# Shaping a minibinder against ThiS

A glutamate stands among the alanines and valines that line the strands of this site, offering a negative charge on an otherwise largely nonpolar patch. It belongs to the target, the bacterial sulfur carrier protein ThiS.

Target sequence: MRRGRRRVGAVIKIVVNGKDTEIEGFQSVFGLLDCLNINPLQVAVAINGEVLPRDSWAQTEIRAGDTLEIVRAVGGG

Starting design, a helical minibinder of 81 residues: SRKEKLKKFKKFAYKLFKILPKKDAKELKKALSKAKNNEDLLEFAARVRAFVREEGKSTGDEEVYQKWIDRLDDLLEEVFR

Folding the sequences together gives this model.
């Protein structure tokens, strides 16, 4: 361990859209969307059964065991 | 047309509510009746998926309940097209 960095790099296990997913710890909702390559525009997020308003995404940390539903406004055309 | 796609989405949503506990269905019916824009529909769908997925876990029929989610998602995509 070269660099004493605290919890950086720790992996946590969550469920996204029903699928087991591993991400680095200490991610906000925005961080998660970036990790998943999801455009944060035109999406809705629910965490553990509750819709999370967009104004809360930056300060909401994803924790191990969280279950998320991410719904995207993707149309065919 | 968007109006036809939205009607189809809502009709399917009412069928979906029947596989959920009555309290959850009542809450979702109210949310759907108040949805006015795409953001409301997205939030509605996210809440529905959470309830349906939890019910699938509770009954042990996760694959069946996933099919309901997939169809809801398809119909919602048609509304946004």
């Amino acid at each position: 361990m070269r660099r004493g960095r605290r919890r950086v790099g720790a992996v946590i296990k969550i469920v996204v859209n029903g699928k087991d997913t591993e991400i680095e710890g200490f991610q906000s909702v925005f961080g998660l969307l970036d990790c998943l390559n999801i455009n944060p525009l035109q999406v809705a997020v629910a965490i553990n059964g509750e819709v999370l308003p967009r104004d809360s995404w930056a300060q909401t940390e994803i924790r191990a065991g969280d279950t998320l539903e991410i719904v995207r406004a993707v149309g065919g055309g | 047309s968007r109006k036809e796609k939205l009607k189809k989405f809502k009709k399917f949503a009412y069928k979906l509510f029947k596989i959920l506990p009555k309290k959850d269905a009542k809450e979702l019916k109210k949310a759907l009746s108040k949805a006015k824009n795409n953001e409301d529909l997205l939030e509605f769908a996210a809440r529905v998926r959470a309830f349906v997925r939890e019910e699938g876990k509770s009954t042990g029929d996760e694959e069946v309940y996933q099919k309901w989610i997939d169809r809801l998602d398809d119909l919602l995509e048609e509304v946004f097209r």

All structures are predicted and all outcomes come from scoring those models, with nothing confirmed by experiment. Each candidate mutates the best design so far, called the current lead, and is compared with it. Mutations are always in the binder, and target residues are marked as such.

## Candidate 1

What happens with E43→R, A50→K and R53→Q, all on helix 3?

Result: The modelled interface deteriorates sharply, and no reliable pose emerges. In the lead, E43 rests on target V51, A50 grazes target G49 and E69, and R53 forms a salt bridge with that glutamate while lying against target N17 and G18. Glutamine cannot keep the charge pairing, which is one possible cause.

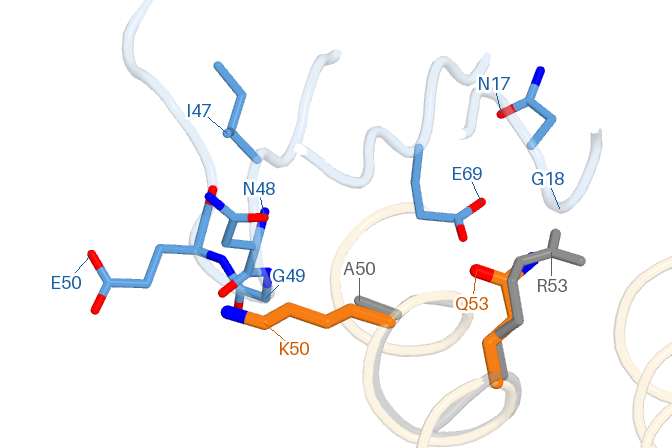
R53→Q and A50→K on the earlier pose near target N17, G18, G49 and E69, with old side chains gray, new ones orange and target residues blue. Here and below, any dashes link polar atoms that lie close in one sampled model; only those that persist from model to model count as bonds in the text.

## Candidate 2

How do A45→G, A46→F and R49→K on helix 3 fare?

Result: They are far inferior by the score, with no dependable placement. A45 lies against target V71, and A46 sits just off target A44, A46, E69 and V71, where a ring may not fit. Lysine keeps the charge that R49 pairs with target E69, but may miss its hydrogen bonds to target N17 and the I70 backbone.

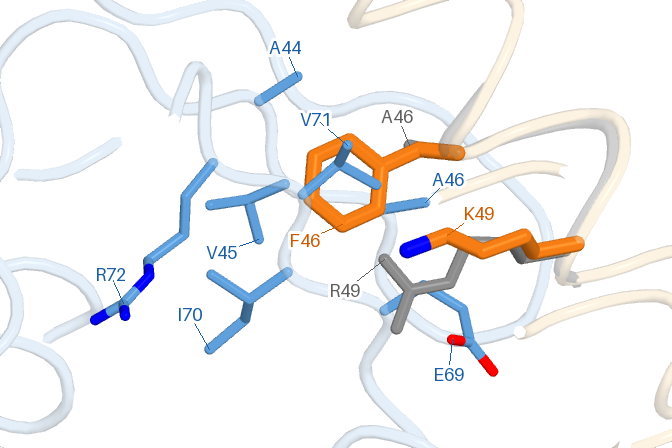
A46→F and R49→K on the earlier pose, by target A44, A46, E69 and V71.

## Candidate 3

What follows from E43→K, A45→M and R53→N?

Result: The modelled interface deteriorates badly, leaving the binder's position uncertain. The charge beside target V51 is reversed, a longer side chain replaces the alanine against target V71, and the arginine paired with target E69 becomes short and neutral. Any of these could be responsible.

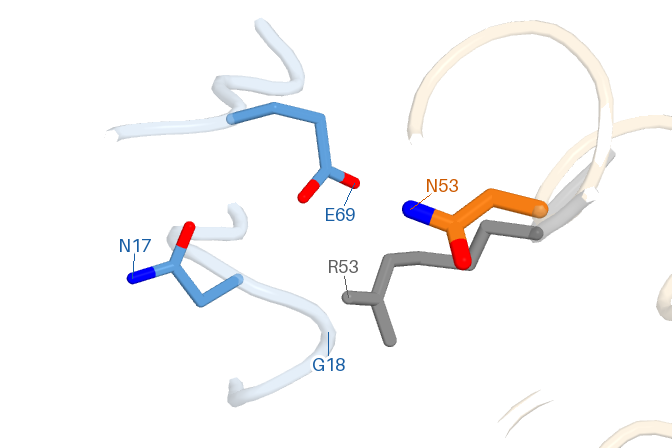
R53→N on the earlier pose, by target N17, G18 and E69.

## Candidate 4

What is the effect of A46→M, R49→V and R53→Y?

Result: This candidate is much inferior by the score and has no trustworthy pose. Both arginines that pair with target E69 are gone, and methionine may crowd the strands that the binder's alanine only brushes.

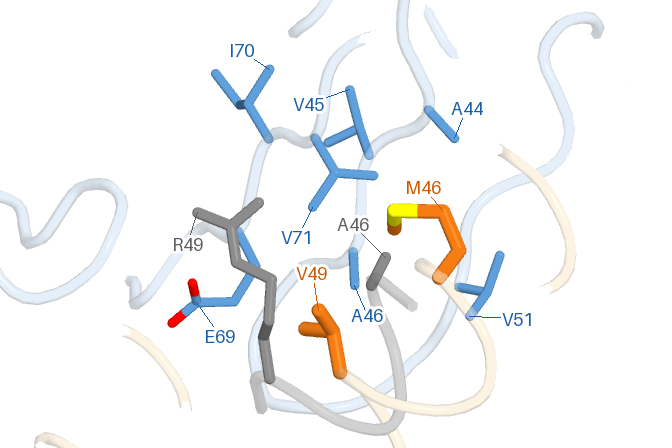
A46→M and R49→V near target A44, A46, E69 and V71.

## Candidate 5

How does the design respond to L42→Y and R47→F on helix 3, with E77→A on helix 4?

Result: The modelled interface deteriorates steeply, and the model cannot settle on a complex. In the lead, L42 nestles among target Q42, V43, V71, R72 and A73, a spot that may be too tight for tyrosine. The other mutations alter contacts with target V51 and V74, respectively.

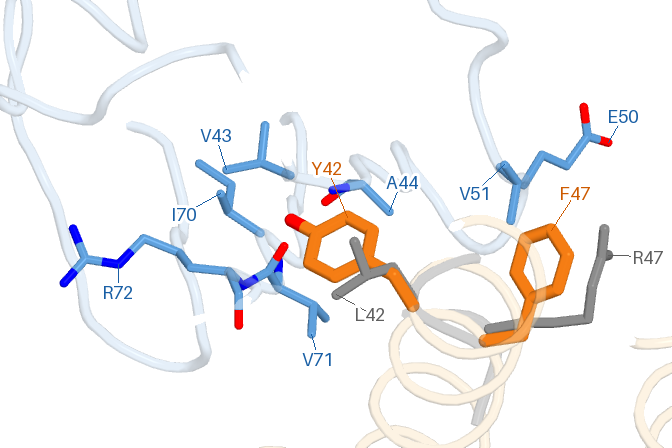
L42→Y and R47→F on the earlier pose, by target V43, V51, V71 and R72.

## Candidate 6

What do L42→V, R49→Y and F51→D on helix 3 do?

Result: By the score, the candidate is inferior. V42 touches target A44, V71 and A73 but lets go of target Q42, V43 and R72. Y49 lies on target E69 and V71 without arginine's polar bonds, and D51 loses phenylalanine's faint contact with target G49. The thinner set of contacts may explain the decline.

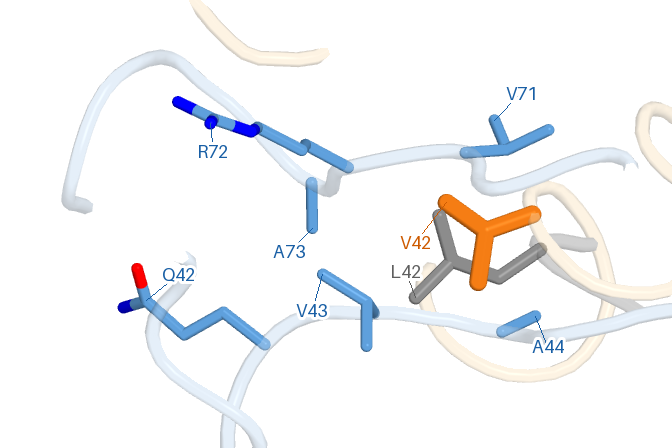
L42→V among target Q42, V43, A44, V71, R72 and A73.

## Candidate 7

What comes of R53→S, together with E77→Y and F80→Y on helix 4?

Result: A large deterioration of the modelled interface follows, with no credible pose. Serine cannot replace the salt bridge to target E69. Tyrosines also replace the glutamate against target V74 and the phenylalanine against target A73, so the cause stays open.

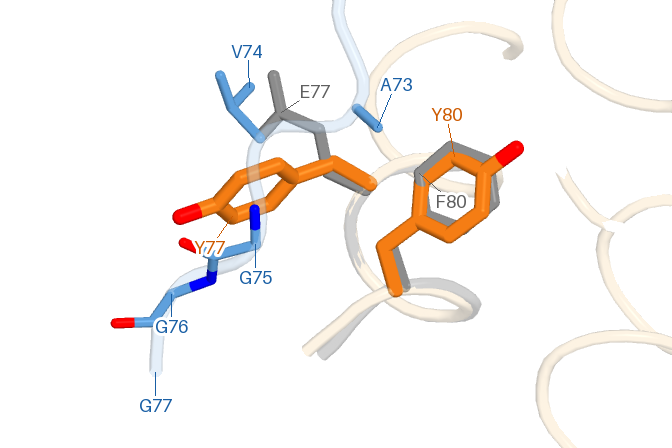
F80→Y and E77→Y on the earlier pose, by target A73 and V74.

## Candidate 8

How do L42→F, R53→A and E77→D compare with the lead?

Result: They are far inferior by the score, and the docking is unreliable. Phenylalanine adds bulk beside target V71, alanine removes a salt bridge to target E69, and aspartate shortens the side chain that reaches target V74.

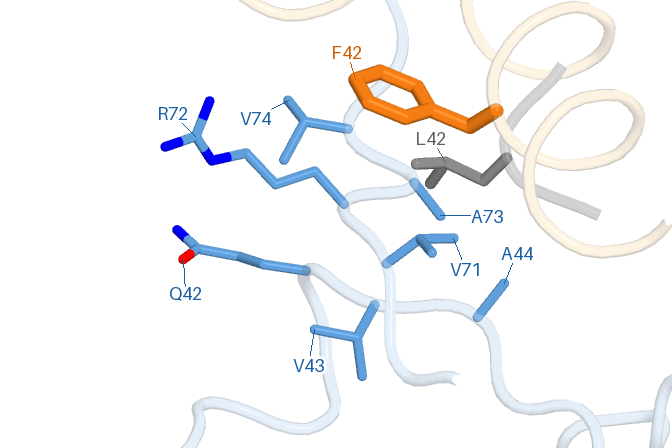
L42→F among target Q42, V43, V71, R72 and A73.

## Candidate 9

What happens with E27→K on helix 2, L42→M and E77→Q?

Result: The modelled interface improves, and this becomes the current lead. Where E77 rests on target V74, Q77 hydrogen-bonds to the target R72 backbone, plausibly because an amide can donate a hydrogen bond and a carboxylate cannot. M42 keeps only target V71 and A73 from leucine's contacts, and position 27, formerly clear of the target, now grazes its E50. Binder E39 also gains a salt bridge with target R54, so the credit cannot be assigned to one mutation.

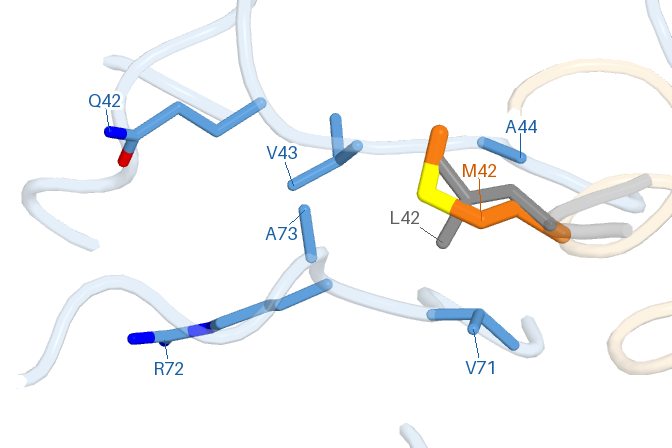
L42→M among target Q42, V43, V71, R72 and A73.

## Candidate 10

What is the effect of R49→Y, A50→V and Q77→D?

Result: The modelled interface deteriorates heavily. V50 presses more closely than alanine on target G49 and E69, but Y49 gives up the polar bonds to target N17 and E69, and D77 trades the backbone hydrogen bond for contact with target V74. Salt bridges from binder E39 to target R54 and binder R47 to target E50 also vanish. The added packing apparently cannot offset these losses.

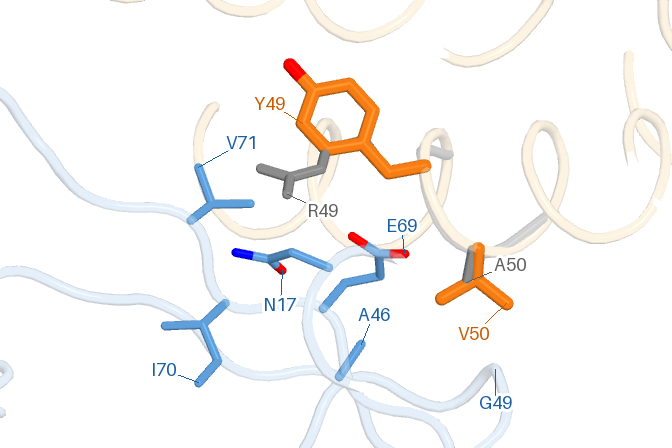
R49→Y and A50→V near target N17, G49, E69 and V71.

## Candidate 11

How do E39→Q and R49→S on helix 3 fare?

Result: The pair is superior by the score and is carried forward. Q39 exchanges the salt bridge with target R54 for a hydrogen bond to the target V43 backbone, and M42 picks up target Q42. S49 merely touches target E69, losing arginine's bonds and its contact with target V71, while the bridge from binder R47 to target E50 lapses. R49 is thus dispensable here, although either mutation could drive the gain.

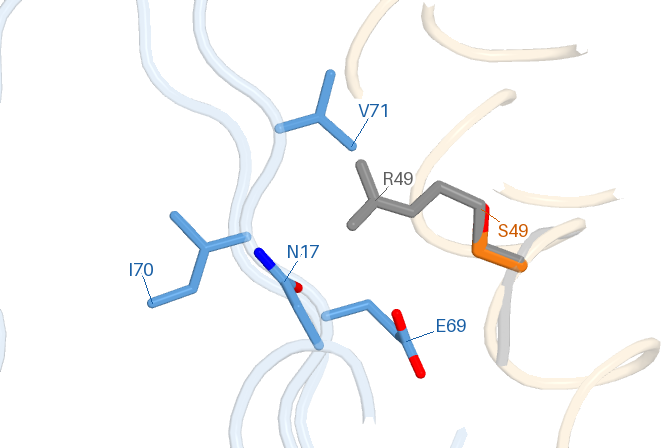
R49→S near target N17, E69, I70 and V71.

## Candidate 12

What follows from A46→L and F51→S?

Result: The outcome is much inferior by the score. Leucine turns a glancing contact into broad packing on target A44, V45, A46, V51, E69, I70 and V71, while S51 no longer brushes target G49. M42 shifts from target Q42 to target V43 and A44, Q39 loses its backbone bond, and E43 leaves target A44. The extra bulk may be nudging the helix out of place.

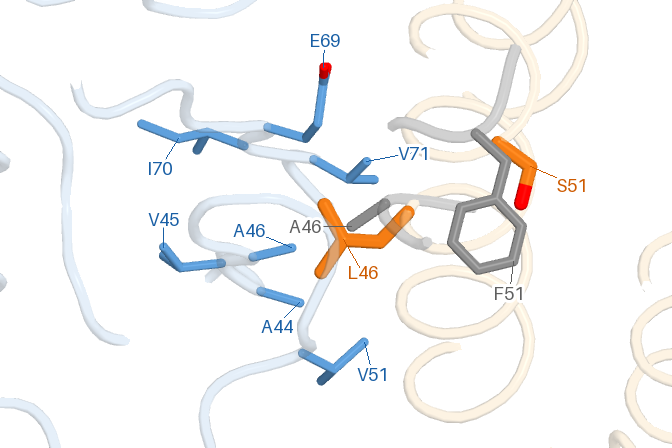
A46→L and F51→S, with target A44, A46, V51, E69 and V71.

## Candidate 13

What do R47→L on helix 3, F80→L on helix 4 and R81→Q at the binder's tail do?

Result: Together they improve the modelled interface and become the current lead. L47 packs against target E50 as well as V51, the valine being a natural partner for a nonpolar side chain. L80 keeps phenylalanine's contact with target A73, and Q81 drops a faint one with target G77. M42 gains target V43, and binder A46 takes over from A45 against target V71, suggesting a small resettling of the helix.

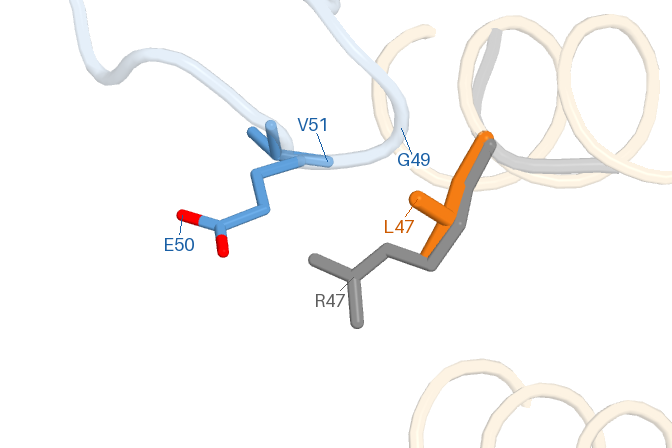
R47→L beside target G49, E50 and V51.

## Candidate 14

How does the design respond to M42→I and S49→N?

Result: The modelled interface holds roughly level, so the lead stays. I42 keeps target Q42 and V71 and adds target A44, but loses target V43, R72 and A73. N49 touches target E69 just as serine does. Both positions seem to tolerate modest changes.

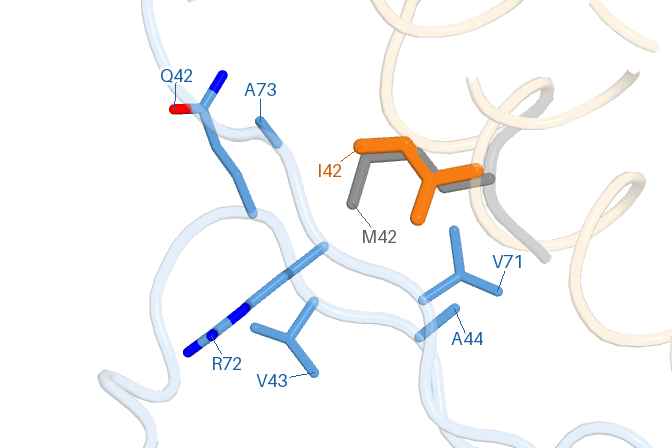
M42→I among target Q42, V43, A44, V71, R72 and A73.

## Candidate 15

What comes of M42→I, A46→Y and F51→W?

Result: The modelled interface deteriorates severely, with no convincing pose. Since I42 is tolerated in the previous candidate, suspicion falls on the larger side chains: tyrosine where alanine meets target V71, and tryptophan near target G49.

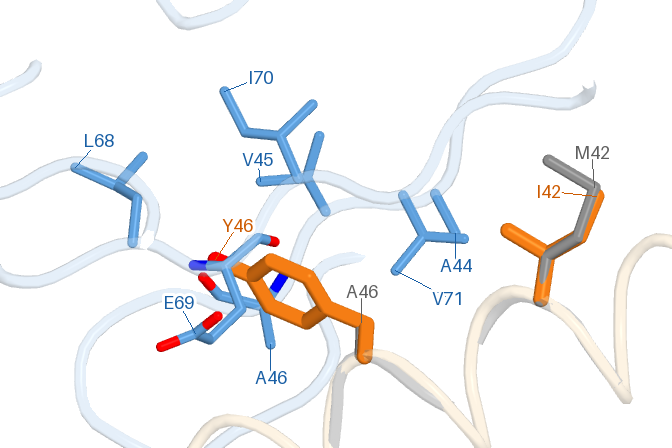
A46→Y and M42→I on the earlier pose, by target A44, A46, E69 and V71.

## Candidate 16

How do R53→K, with L76→F and L80→Y on helix 4, compare with the lead?

Result: They are far inferior by the score, which the contacts do little to explain. K53 keeps arginine's salt bridge with target E69 and its hydrogen bond to the target N17 backbone. F76 packs on target V71, which leucine only skims, and Y80 still meets target A73. Binder A45 even regains target V71, and S49 hydrogen-bonds to target E69.

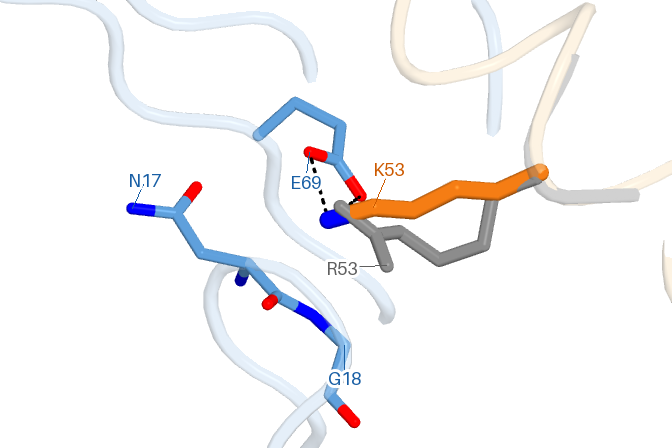
R53→K beside target N17, G18 and E69.

## Candidate 17

What happens with L47→W, S49→H and R53→N?

Result: The modelled interface deteriorates greatly. W47 keeps target V51 and bonds to the target G49 backbone but leaves target E50, while H49 adds target V71 to serine's contact with target E69. Binder A45 gains target V71 and M42 loses target V43. N53 hydrogen-bonds to target E69 but forfeits the salt bridge and the hold on target N17 and G18, a plausible source of the decline.

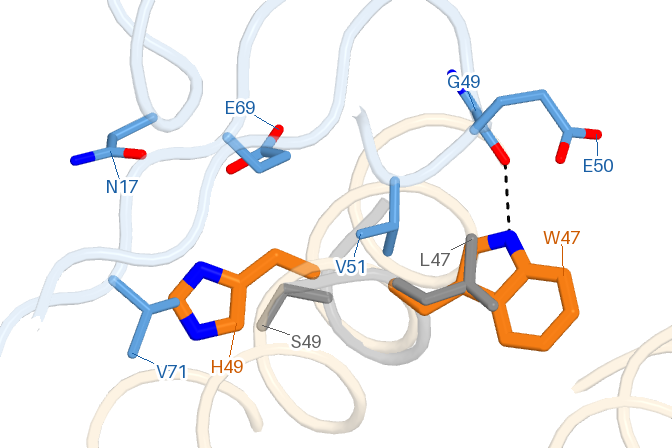
L47→W and S49→H near target G49, E50, V51, E69 and V71.

## Candidate 18

What is the effect of E43→A, A46→Y and Q77→W?

Result: The candidate is markedly inferior by the score and cannot be placed with confidence. Alanine removes most of the side chain lying on target A44 and V51, and tyrosine may collide with the strands around target V71. Tryptophan replaces the amide that, in the lead, hydrogen-bonds to the target backbone at R72 and V74.

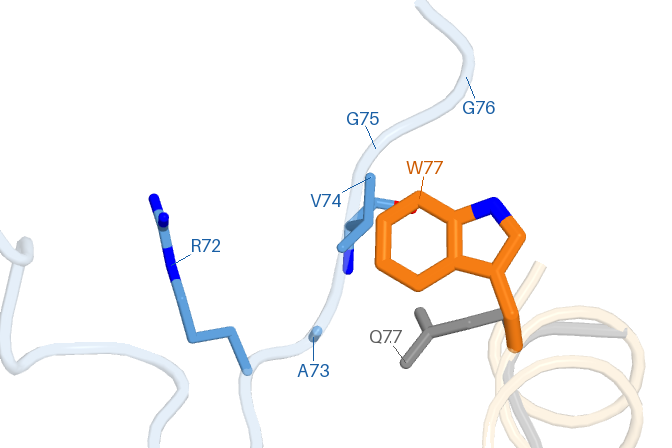
Q77→W on the earlier pose, by target R72, A73 and V74.

## What ThiS wants from a binder

The best design overall is candidate 13, which is far superior to the start by the score and has a confidently predicted interface. It carries E27→K, E39→Q, L42→M, R47→L, R49→S, E77→Q, F80→L and R81→Q.

Final sequence: SRKEKLKKFKKFAYKLFKILPKKDAKKLKKALSKAKNNQDLMEFAALVSAFVREEGKSTGDEEVYQKWIDRLDDLLQEVLQ

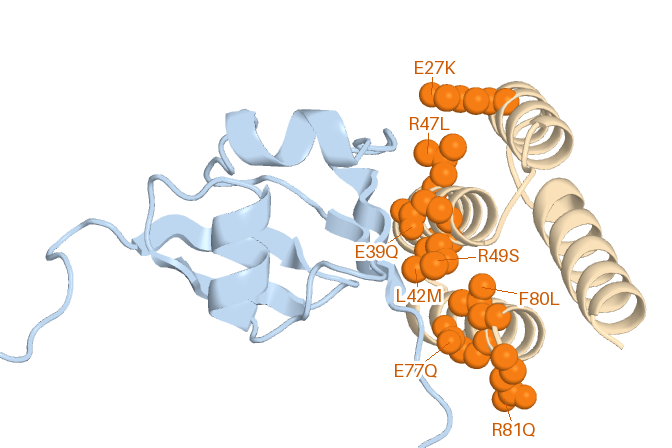
The final complex, with the target pale blue, the binder pale orange and side chains that differ from the start as orange spheres.

Mutations always come in groups here, so each preference is an inference. At the centre, the predictions favor a nonpolar, nonaromatic side chain at binder position 42, such as methionine, against target V71 and its neighbours. Position 46 appears to need a residue as small as alanine, since every candidate that enlarges it falls far behind. Leucines suit position 47, on target E50 and V51, and position 80, on target A73.

Around this core, the models favor glutamines at binder positions 39 and 77, bonding to the target backbone at V43 and at R72 and V74. They favor keeping R53 paired with target E69, E43 against target A44 and V51, and F51 near target G49. With R53 in place, a compact polar residue such as serine or asparagine is enough at position 49.

The predictions argue against bulk at binder position 46, aromatic rings at 42, 47, 49 or 77, tyrosine at 80, and any of the tested replacements for R53. They also caution against simply adding contacts, because a candidate can touch more of ThiS and still give a poorer modelled interface.